# Reading the interface between a minibinder and DarP

The surface we are looking at belongs to DarP, the dual-action ribosomal maturation protein. It is mostly helical, with hydrophobic side chains lying among charged ones, many of them arginines. Across it sits a three-helix minibinder of 71 residues.

Target sequence: MKQKPEDWLNDVPDNQEDDEDDEIIWVSKSEIKRDAEALKDLGAELVDLGKNALEKIPLDDDLRAAVELAQRITREGRRRQLQLIGKLLRARDPEPIQIALDKLNNRHNQQVALFHKLEQLRDRLITEGDDVIPEILALYSHADRQQLRSLVRNAQKEKAANKPPKAARQIFQYLRELAETTN

Starting binder: DEDDEQFRRKAEELARLVSALVDMGMAELEEAGEETEEAYEALLAAIREALENFYNEELVDEAFERFEAAQ

Modelled complex:
């Protein structure tokens, strides 16, 4: 049975019970290696996080301070700090940290993948025209066929006339709105 | 050295995301007839702030430098 796009797009507008199913699927595969290199790599991922994302990771005060220091120092000193973070992780159970990181990354990566898929659909609509519309309707059954055809014609005219790509941007926005309302 | 290569790769990927978010924001501005220089700069600032929630500031800075260089 084909999975509908709404299962992976549902995280954007409303948080339905589908979040629990998504967590179960990827959490069951998130077991972490205990070797020193894997823990150093986990530390590096933590250092790459922004402020709000790091707040969602269950770090105790000492480990959190070590990660935040690594974010502030130069890259020359960061390698040594990453080794320390790896040792601190080894003294703890890293699984709750990895689970939280995987959950955070999975939702973010799904959003990024959605944006890239919508960009590719927009480009195909402009290049291939009406041949792509049945594929769009299969993904988003509530799409307005005539509105989509009108936007595609306008985008093709803009491209041919070397005008600003306003209609192309409207196609992307329409596709995003369809993805957000497919629940 | 290897860290610099990984940093550059991540920054390039993030710059593509910046471009997509700019296109989305510009579509809204163009529909409203509000595509001024001030509105564009405000859009970039809002995107930067949103990305800094998820990405380290150093990486976001590099991604914006790459995005702007490609304009």
């Amino acid at each position: 049975m084909k999975q509908k796009p709404e299962d992976w797009l549902n995280d954007v507008p409303d948080n339905q019970e589908d979040d629990e199913d998504d967590e179960i699927i990827w959490v069951s595969k998130s077991e972490i290696k205990r070797d020193a290199e894997a823990l150093k790599d986990l530390g590096a991922e933590l250092v790459d996080l922004g402020k709000n994302a790091l707040e969602k990771i269950p770090l105790d005060d000492d480990l959190r301070a070590a990660v935040e220091l690594a974010q502030r120092i130069t890259r020359e000193g960061r390698r040594r700090q990453l080794q320390l973070i790896g040792k601190l992780l080894r003294a703890r159970d890293p699984e709750p940290i990895q689970i939280a990181l995987d959950k955070l990354n999975n939702r973010h990566n799904q959003q990024v993948a959605l944006f890239h898929k919508l960009e590719q659909l927009r480009d195909r609509l402009i290049t291939e025209g009406d041949d792509v519309i049945p594929e769009i309707l299969a993904l988003y059954s509530h799409a307005d066929r005539q509105q989509l055809r009108s936007l595609v014609r306008n985008a093709q005219k803009e491209k041919a006339a070397n005008k600003p790509p306003k209609a192309a941007r409207q196609i992307f926005q329409y596709l995003r709105e369809l993805a957000e309302t497919t629940n | 050295d290897e860290d610099d290569e990984q940093f550059r790769r991540k920054a390039e990927e993030l710059a593509r995301l910046v471009s997509a978010l700019v296109d989305m924001g510009m579509a809204e501005l163009e529909e409203a007839g509000e595509e001024t220089e001030e509105a564009y700069e405000a859009l970039l600032a809002a995107i930067r702030e949103a990305l800094e929630n998820f990405y380290n500031e150093e990486l976001v800075d590099e991604a914006f430098e790459r995005f702007e260089a490609a304009q």

Every structure and every change in binding here comes from a computer model's assessment of predicted interfaces, with nothing measured. We compare each variant with the baseline, the best design so far. Residues belong to the binder unless marked as DarP's.

## 1. D4E, F7D and E30Q

Swapping in D4E, F7D and E30Q is predicted to leave a far weaker binder. On helix 1, D4 forms a salt bridge with DarP's R75, F7 lies against that arginine, and E30 pairs with DarP's R169. Losing the ring or the charge at 30 could be costly, but the variant cannot be placed reliably, so its contacts are unknown.

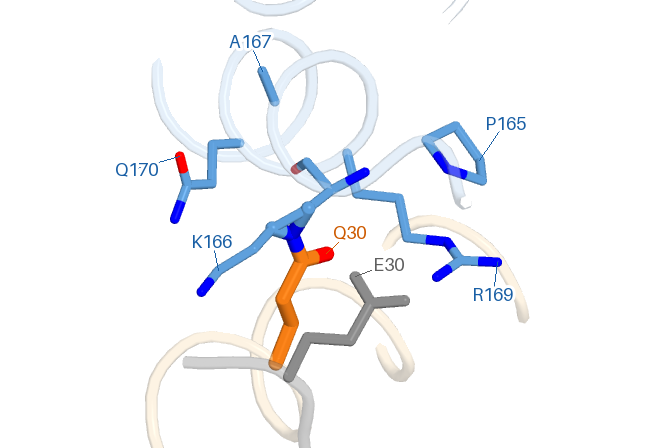
E30Q beside DarP's K166 and R169, with the old side chain gray, the new one orange and target residues blue. Throughout, dashed lines are the polar contacts of just the one model drawn; only those that persist from model to model count as bonds in the text.

## 2. D3R and F54A

The D3R, F54A variant is expected to bind much less strongly. D3 only grazes DarP's R79, whereas F54, on helix 2, rests against DarP's L104 and H108. No dependable arrangement emerges. Alanine probably leaves the ring's space empty, although the charge reversal may contribute.

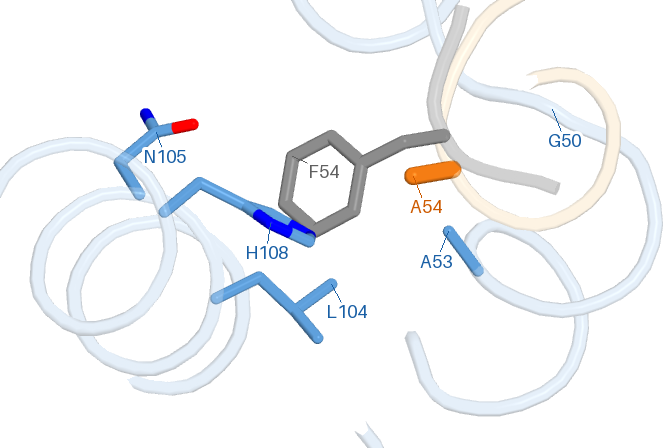
F54A near DarP's L104 and H108.

## 3. D4N, K10G and E52D

Modelled binding after D4N, K10G and E52D is far worse than the baseline's. The swaps remove the charges pairing D4 with DarP's R75 and K10 with DarP's D48, while E52 hardly reaches the target. The new contacts are uncertain, and glycine may also loosen helix 1.

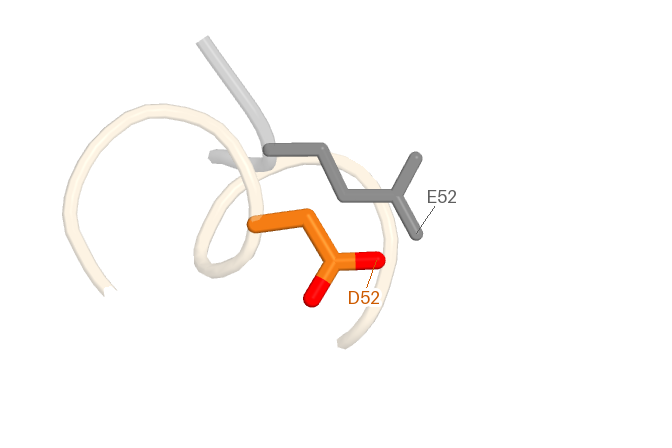
E52D, with no target residue near enough to be drawn.

## 4. E31Q and Y55F

Against DarP, the E31Q, Y55F variant is a much poorer predicted binder. E31 just brushes DarP's Q173, but Y55, in a loop, leans on DarP's H108 and hydrogen-bonds to it. Phenylalanine's missing hydroxyl is a plausible cause, though we have no trustworthy structure to check.

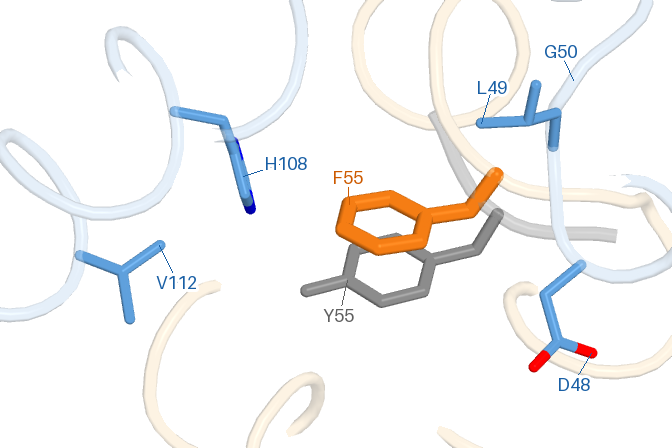
Y55F near DarP's H108 and V112.

## 5. M26Q, F54L and E58I

For M26Q, F54L and E58I, the computed result is far weaker binding. In the baseline, M26 touches DarP's R169, and E58, on helix 3, pairs with DarP's R75 and R78. Isoleucine cannot make salt bridges, and leucine lacks the flat face of F54. Either might explain why the variant finds no clear placement.

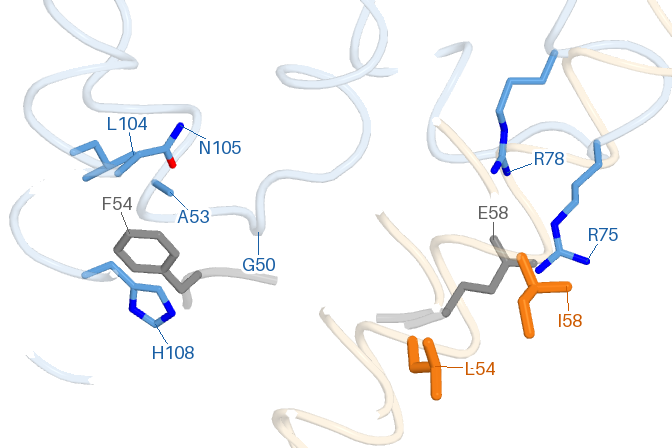
F54L and E58I overlaid on the baseline's pose, near DarP's L104, H108, R75 and R78.

## 6. E30F, E52A and F54G

Bringing in E30F, E52A and F54G is expected to weaken binding sharply. Glycine offers no side chain to DarP's L104 and H108, and phenylalanine offers no charge to DarP's R169. These losses look more serious than trimming the peripheral E52, but the new geometry is unresolved.

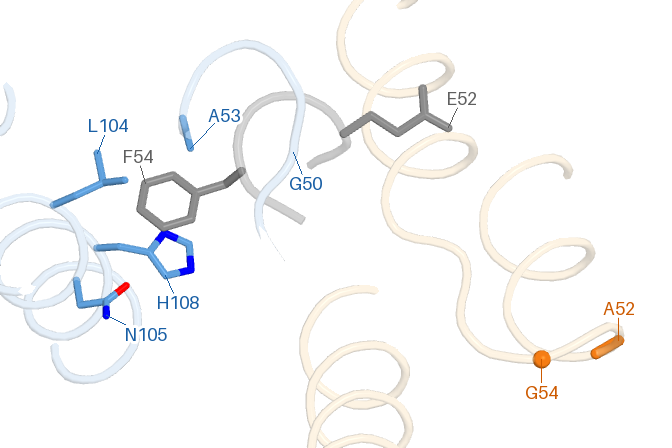
F54G and E52A laid onto the baseline's pose, with DarP's G50, L104 and H108.

## 7. L21V and F54K

The L21V, F54K variant probably binds far less strongly, according to the model. Valine shortens the side chain that meets DarP's F115, and lysine puts a charge where a ring meets DarP's L104. Both could erode hydrophobic packing, though no reliable complex shows how.

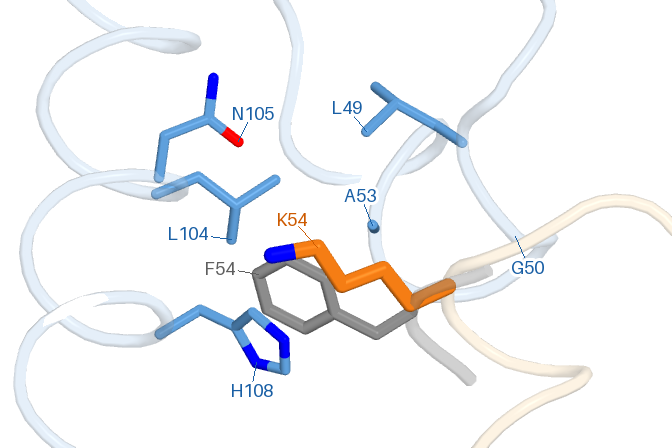
F54K superimposed on the baseline's pose, near DarP's L104 and H108.

## 8. E30N and F54M

Predicted binding after E30N and F54M is worse than the baseline's, a milder setback than the earlier ones. Asparagine cannot keep the salt bridge to DarP's R169. Methionine, flexible and hydrophobic, may partly stand in for the ring, but the placement is again doubtful.

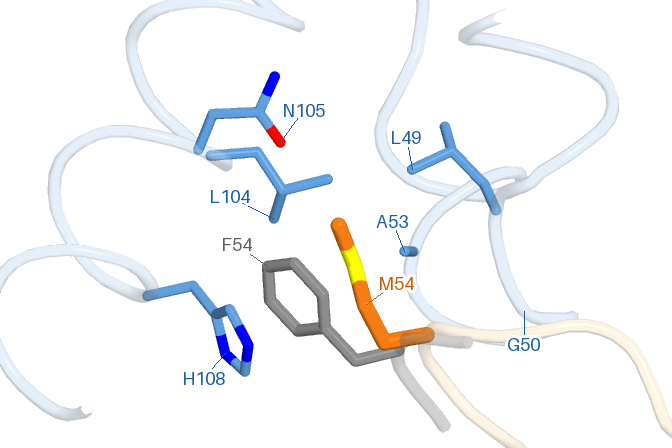
F54M set onto the baseline's pose, near DarP's L104 and H108.

## 9. L21Q, E30K and F54Y

Toward DarP, the L21Q, E30K, F54Y variant is a far worse binder in the prediction. On the baseline's layout, polar glutamine would face DarP's F115, and lysine would meet like charges in DarP's K166 and R169. With those changes and no settled structure, we cannot judge tyrosine alone.

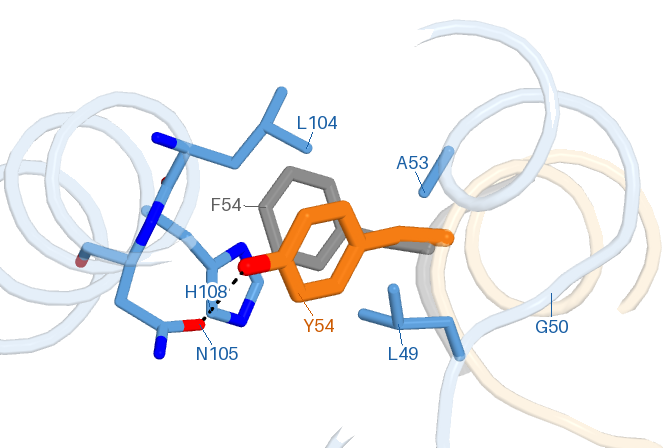
F54Y beside DarP's L104, N105 and H108.

## 10. Q6R, M24Y and A46L

The calculation for Q6R, M24Y and A46L gives much tighter binding. Neither Q6 nor A46 has a lasting partner in the baseline. Now R6, on helix 1, lies against DarP's A44 and forms a salt bridge with its D48, while L46 reaches from helix 2 to DarP's P5. Y24 keeps methionine's contacts with DarP's F172 and R176, and trades DarP's F115 for its W8.

Elsewhere, A20 replaces L17 against DarP's F115, and L59 meets DarP's D48. Longer side chains with matching chemistry seem to widen the interface, though no single swap can claim the gain. All three go into the new baseline.

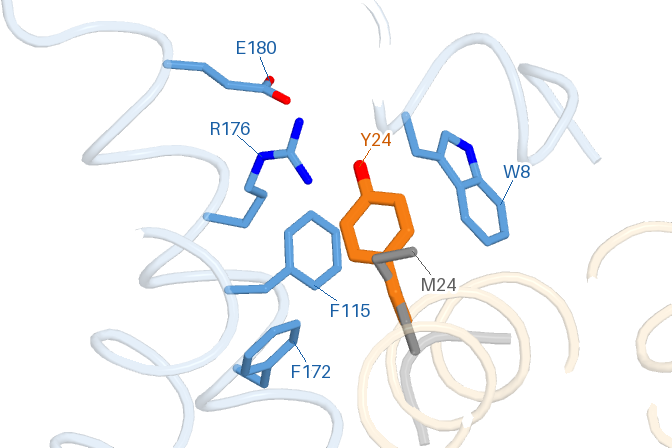
M24Y among DarP's W8, F115, F172 and R176.

## 11. R6A and E52I

Swapping in R6A and E52I leaves, by prediction, a much weaker binder. Alanine loses arginine's hold on DarP's A44 and D48, while position 52 still only skims DarP's G50 and K51. Farther along helix 1, A20 parts from DarP's E119, and D23 loses its salt bridges to DarP's R122 and R169. Perhaps R6 helps seat the whole helix, although E52I may share the blame. We keep the baseline.

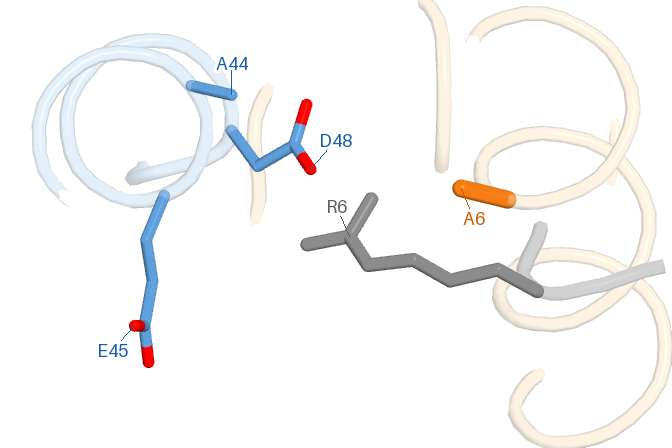
R6A near DarP's A44, E45 and D48.

## 12. D4E and E31Q

The D4E, E31Q variant is predicted to bind more strongly. The contacts do not explain why: position 4 still pairs with DarP's R75, and position 31 hydrogen-bonds to DarP's Q173 both before and after. We carry both swaps forward. Their acceptance here hints that the accompanying swaps caused the trouble in variants 1 and 4, though the background differs.

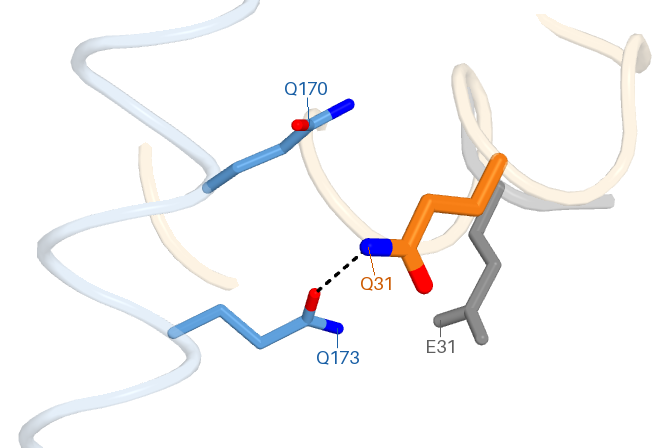
E31Q beside DarP's Q170 and Q173.

## 13. L14A, Y24M and A50Q

Computed binding after L14A, Y24M and A50Q is far better than the baseline's. On helix 2, A50 touches DarP's P5 and E6. The longer, polar Q50 instead lies along DarP's E6 and L9 and hydrogen-bonds to the backbone of that E6. Methionine returns at 24, giving up DarP's Q173 but regaining its F115 while keeping its W8, F172 and R176. A flexible side chain may suit this aromatic cluster.

Position 14 has no stable contact either way, yet nearby E13 gains a hydrogen bond to DarP's H108 and packing against its V112, and R16 hydrogen-bonds to DarP's H116. D23 no longer crowds the like charge of DarP's E119, while D1 and L29 lose their contacts with DarP's R79 and M1, respectively. We cannot separate the three swaps, and all enter the baseline.

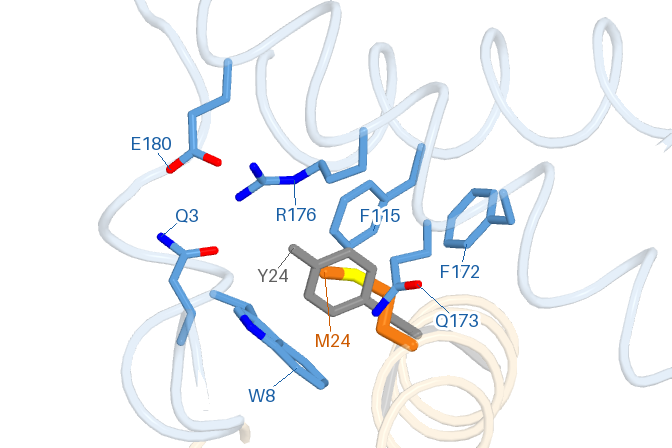
Y24M among DarP's W8, F115, F172 and R176.

## 14. Q50V, F54Y and N56G

As a partner for DarP, the Q50V, F54Y, N56G variant is predicted to be far worse. Valine loses glutamine's contacts with DarP's E6 and L9. In the loop, G56 keeps a backbone hydrogen bond with DarP's D48, but loses asparagine's packing there and its bond to the backbone of DarP's V47.

Y54 preserves the old contacts and adds a hydrogen bond to DarP's N105, so the damage more likely comes from the other swaps. E13, Q31 and L59 also lose interactions, and the baseline stays.

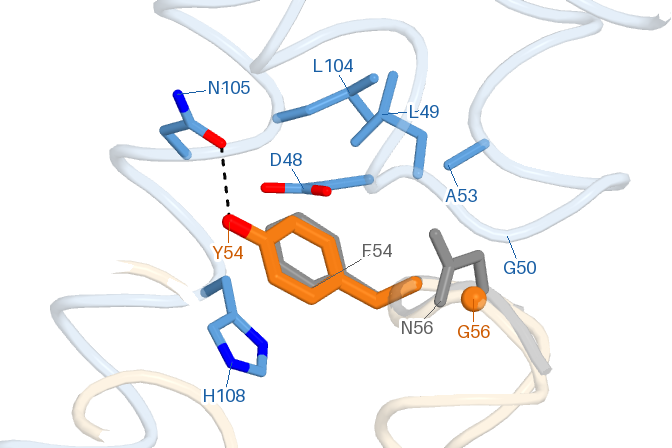
F54Y and N56G near DarP's D48, L104, N105 and H108.

## 15. F7L, N53Q and E58L

For F7L, N53Q and E58L, the model computes much weaker binding. F7 and E58 both lie against DarP's R75, and the leucines remove the ring and the negative charge that suit an arginine. Lengthening N53 may also disturb its hydrogen bond to DarP's N52. Without a credible placement, these explanations remain inferences.

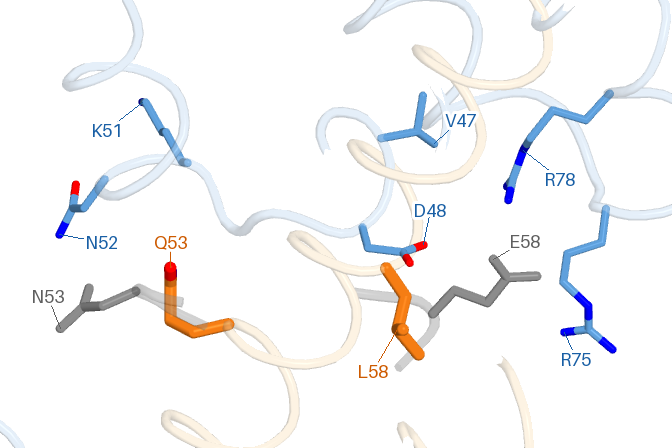
N53Q and E58L overlaid on the baseline's pose, near DarP's N52, R75 and R78.

## What DarP asks of a binder

The best design is variant 13, predicted to bind far better than the start. It carries D4E, Q6R, L14A, E31Q, A46L and A50Q.

Final binder: DEDEERFRRKAEEAARLVSALVDMGMAELEQAGEETEEAYEALLALIREQLENFYNEELVDEAFERFEAAQ

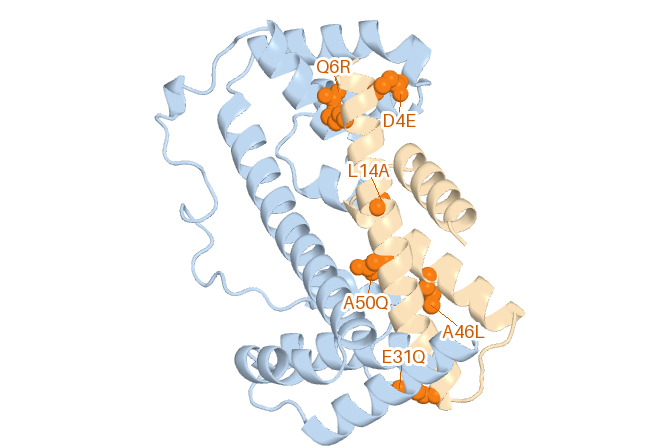
The final complex, with DarP pale blue, the binder pale orange and side chains that differ from the start as orange spheres.

The predictions favor a hydrophobic face on helix 1, with L17, A20, L21 and M24 covering the area around DarP's W8, F115 and F172. Around it they favor complementary charge: acids at 4 and 58 for DarP's R75, acids at 23 and 30 for its R169, and lysine at 10 for its D48. Arginine at 6 seems worth keeping, although it has no steady contact in the final complex.

They also favor aromatic rings at 7, 54 and 55, and hydrogen-bonding amides at 31, 53 and 56. Leucine at 46 and glutamine at 50 extend the interface along DarP's N-terminal helix.

Predicted binding falls in variants that strip paired charges, put a small or charged residue at 54, or shorten the amides at 50 and 56. Those are the changes to avoid, bearing in mind that every swap here is judged in company with others.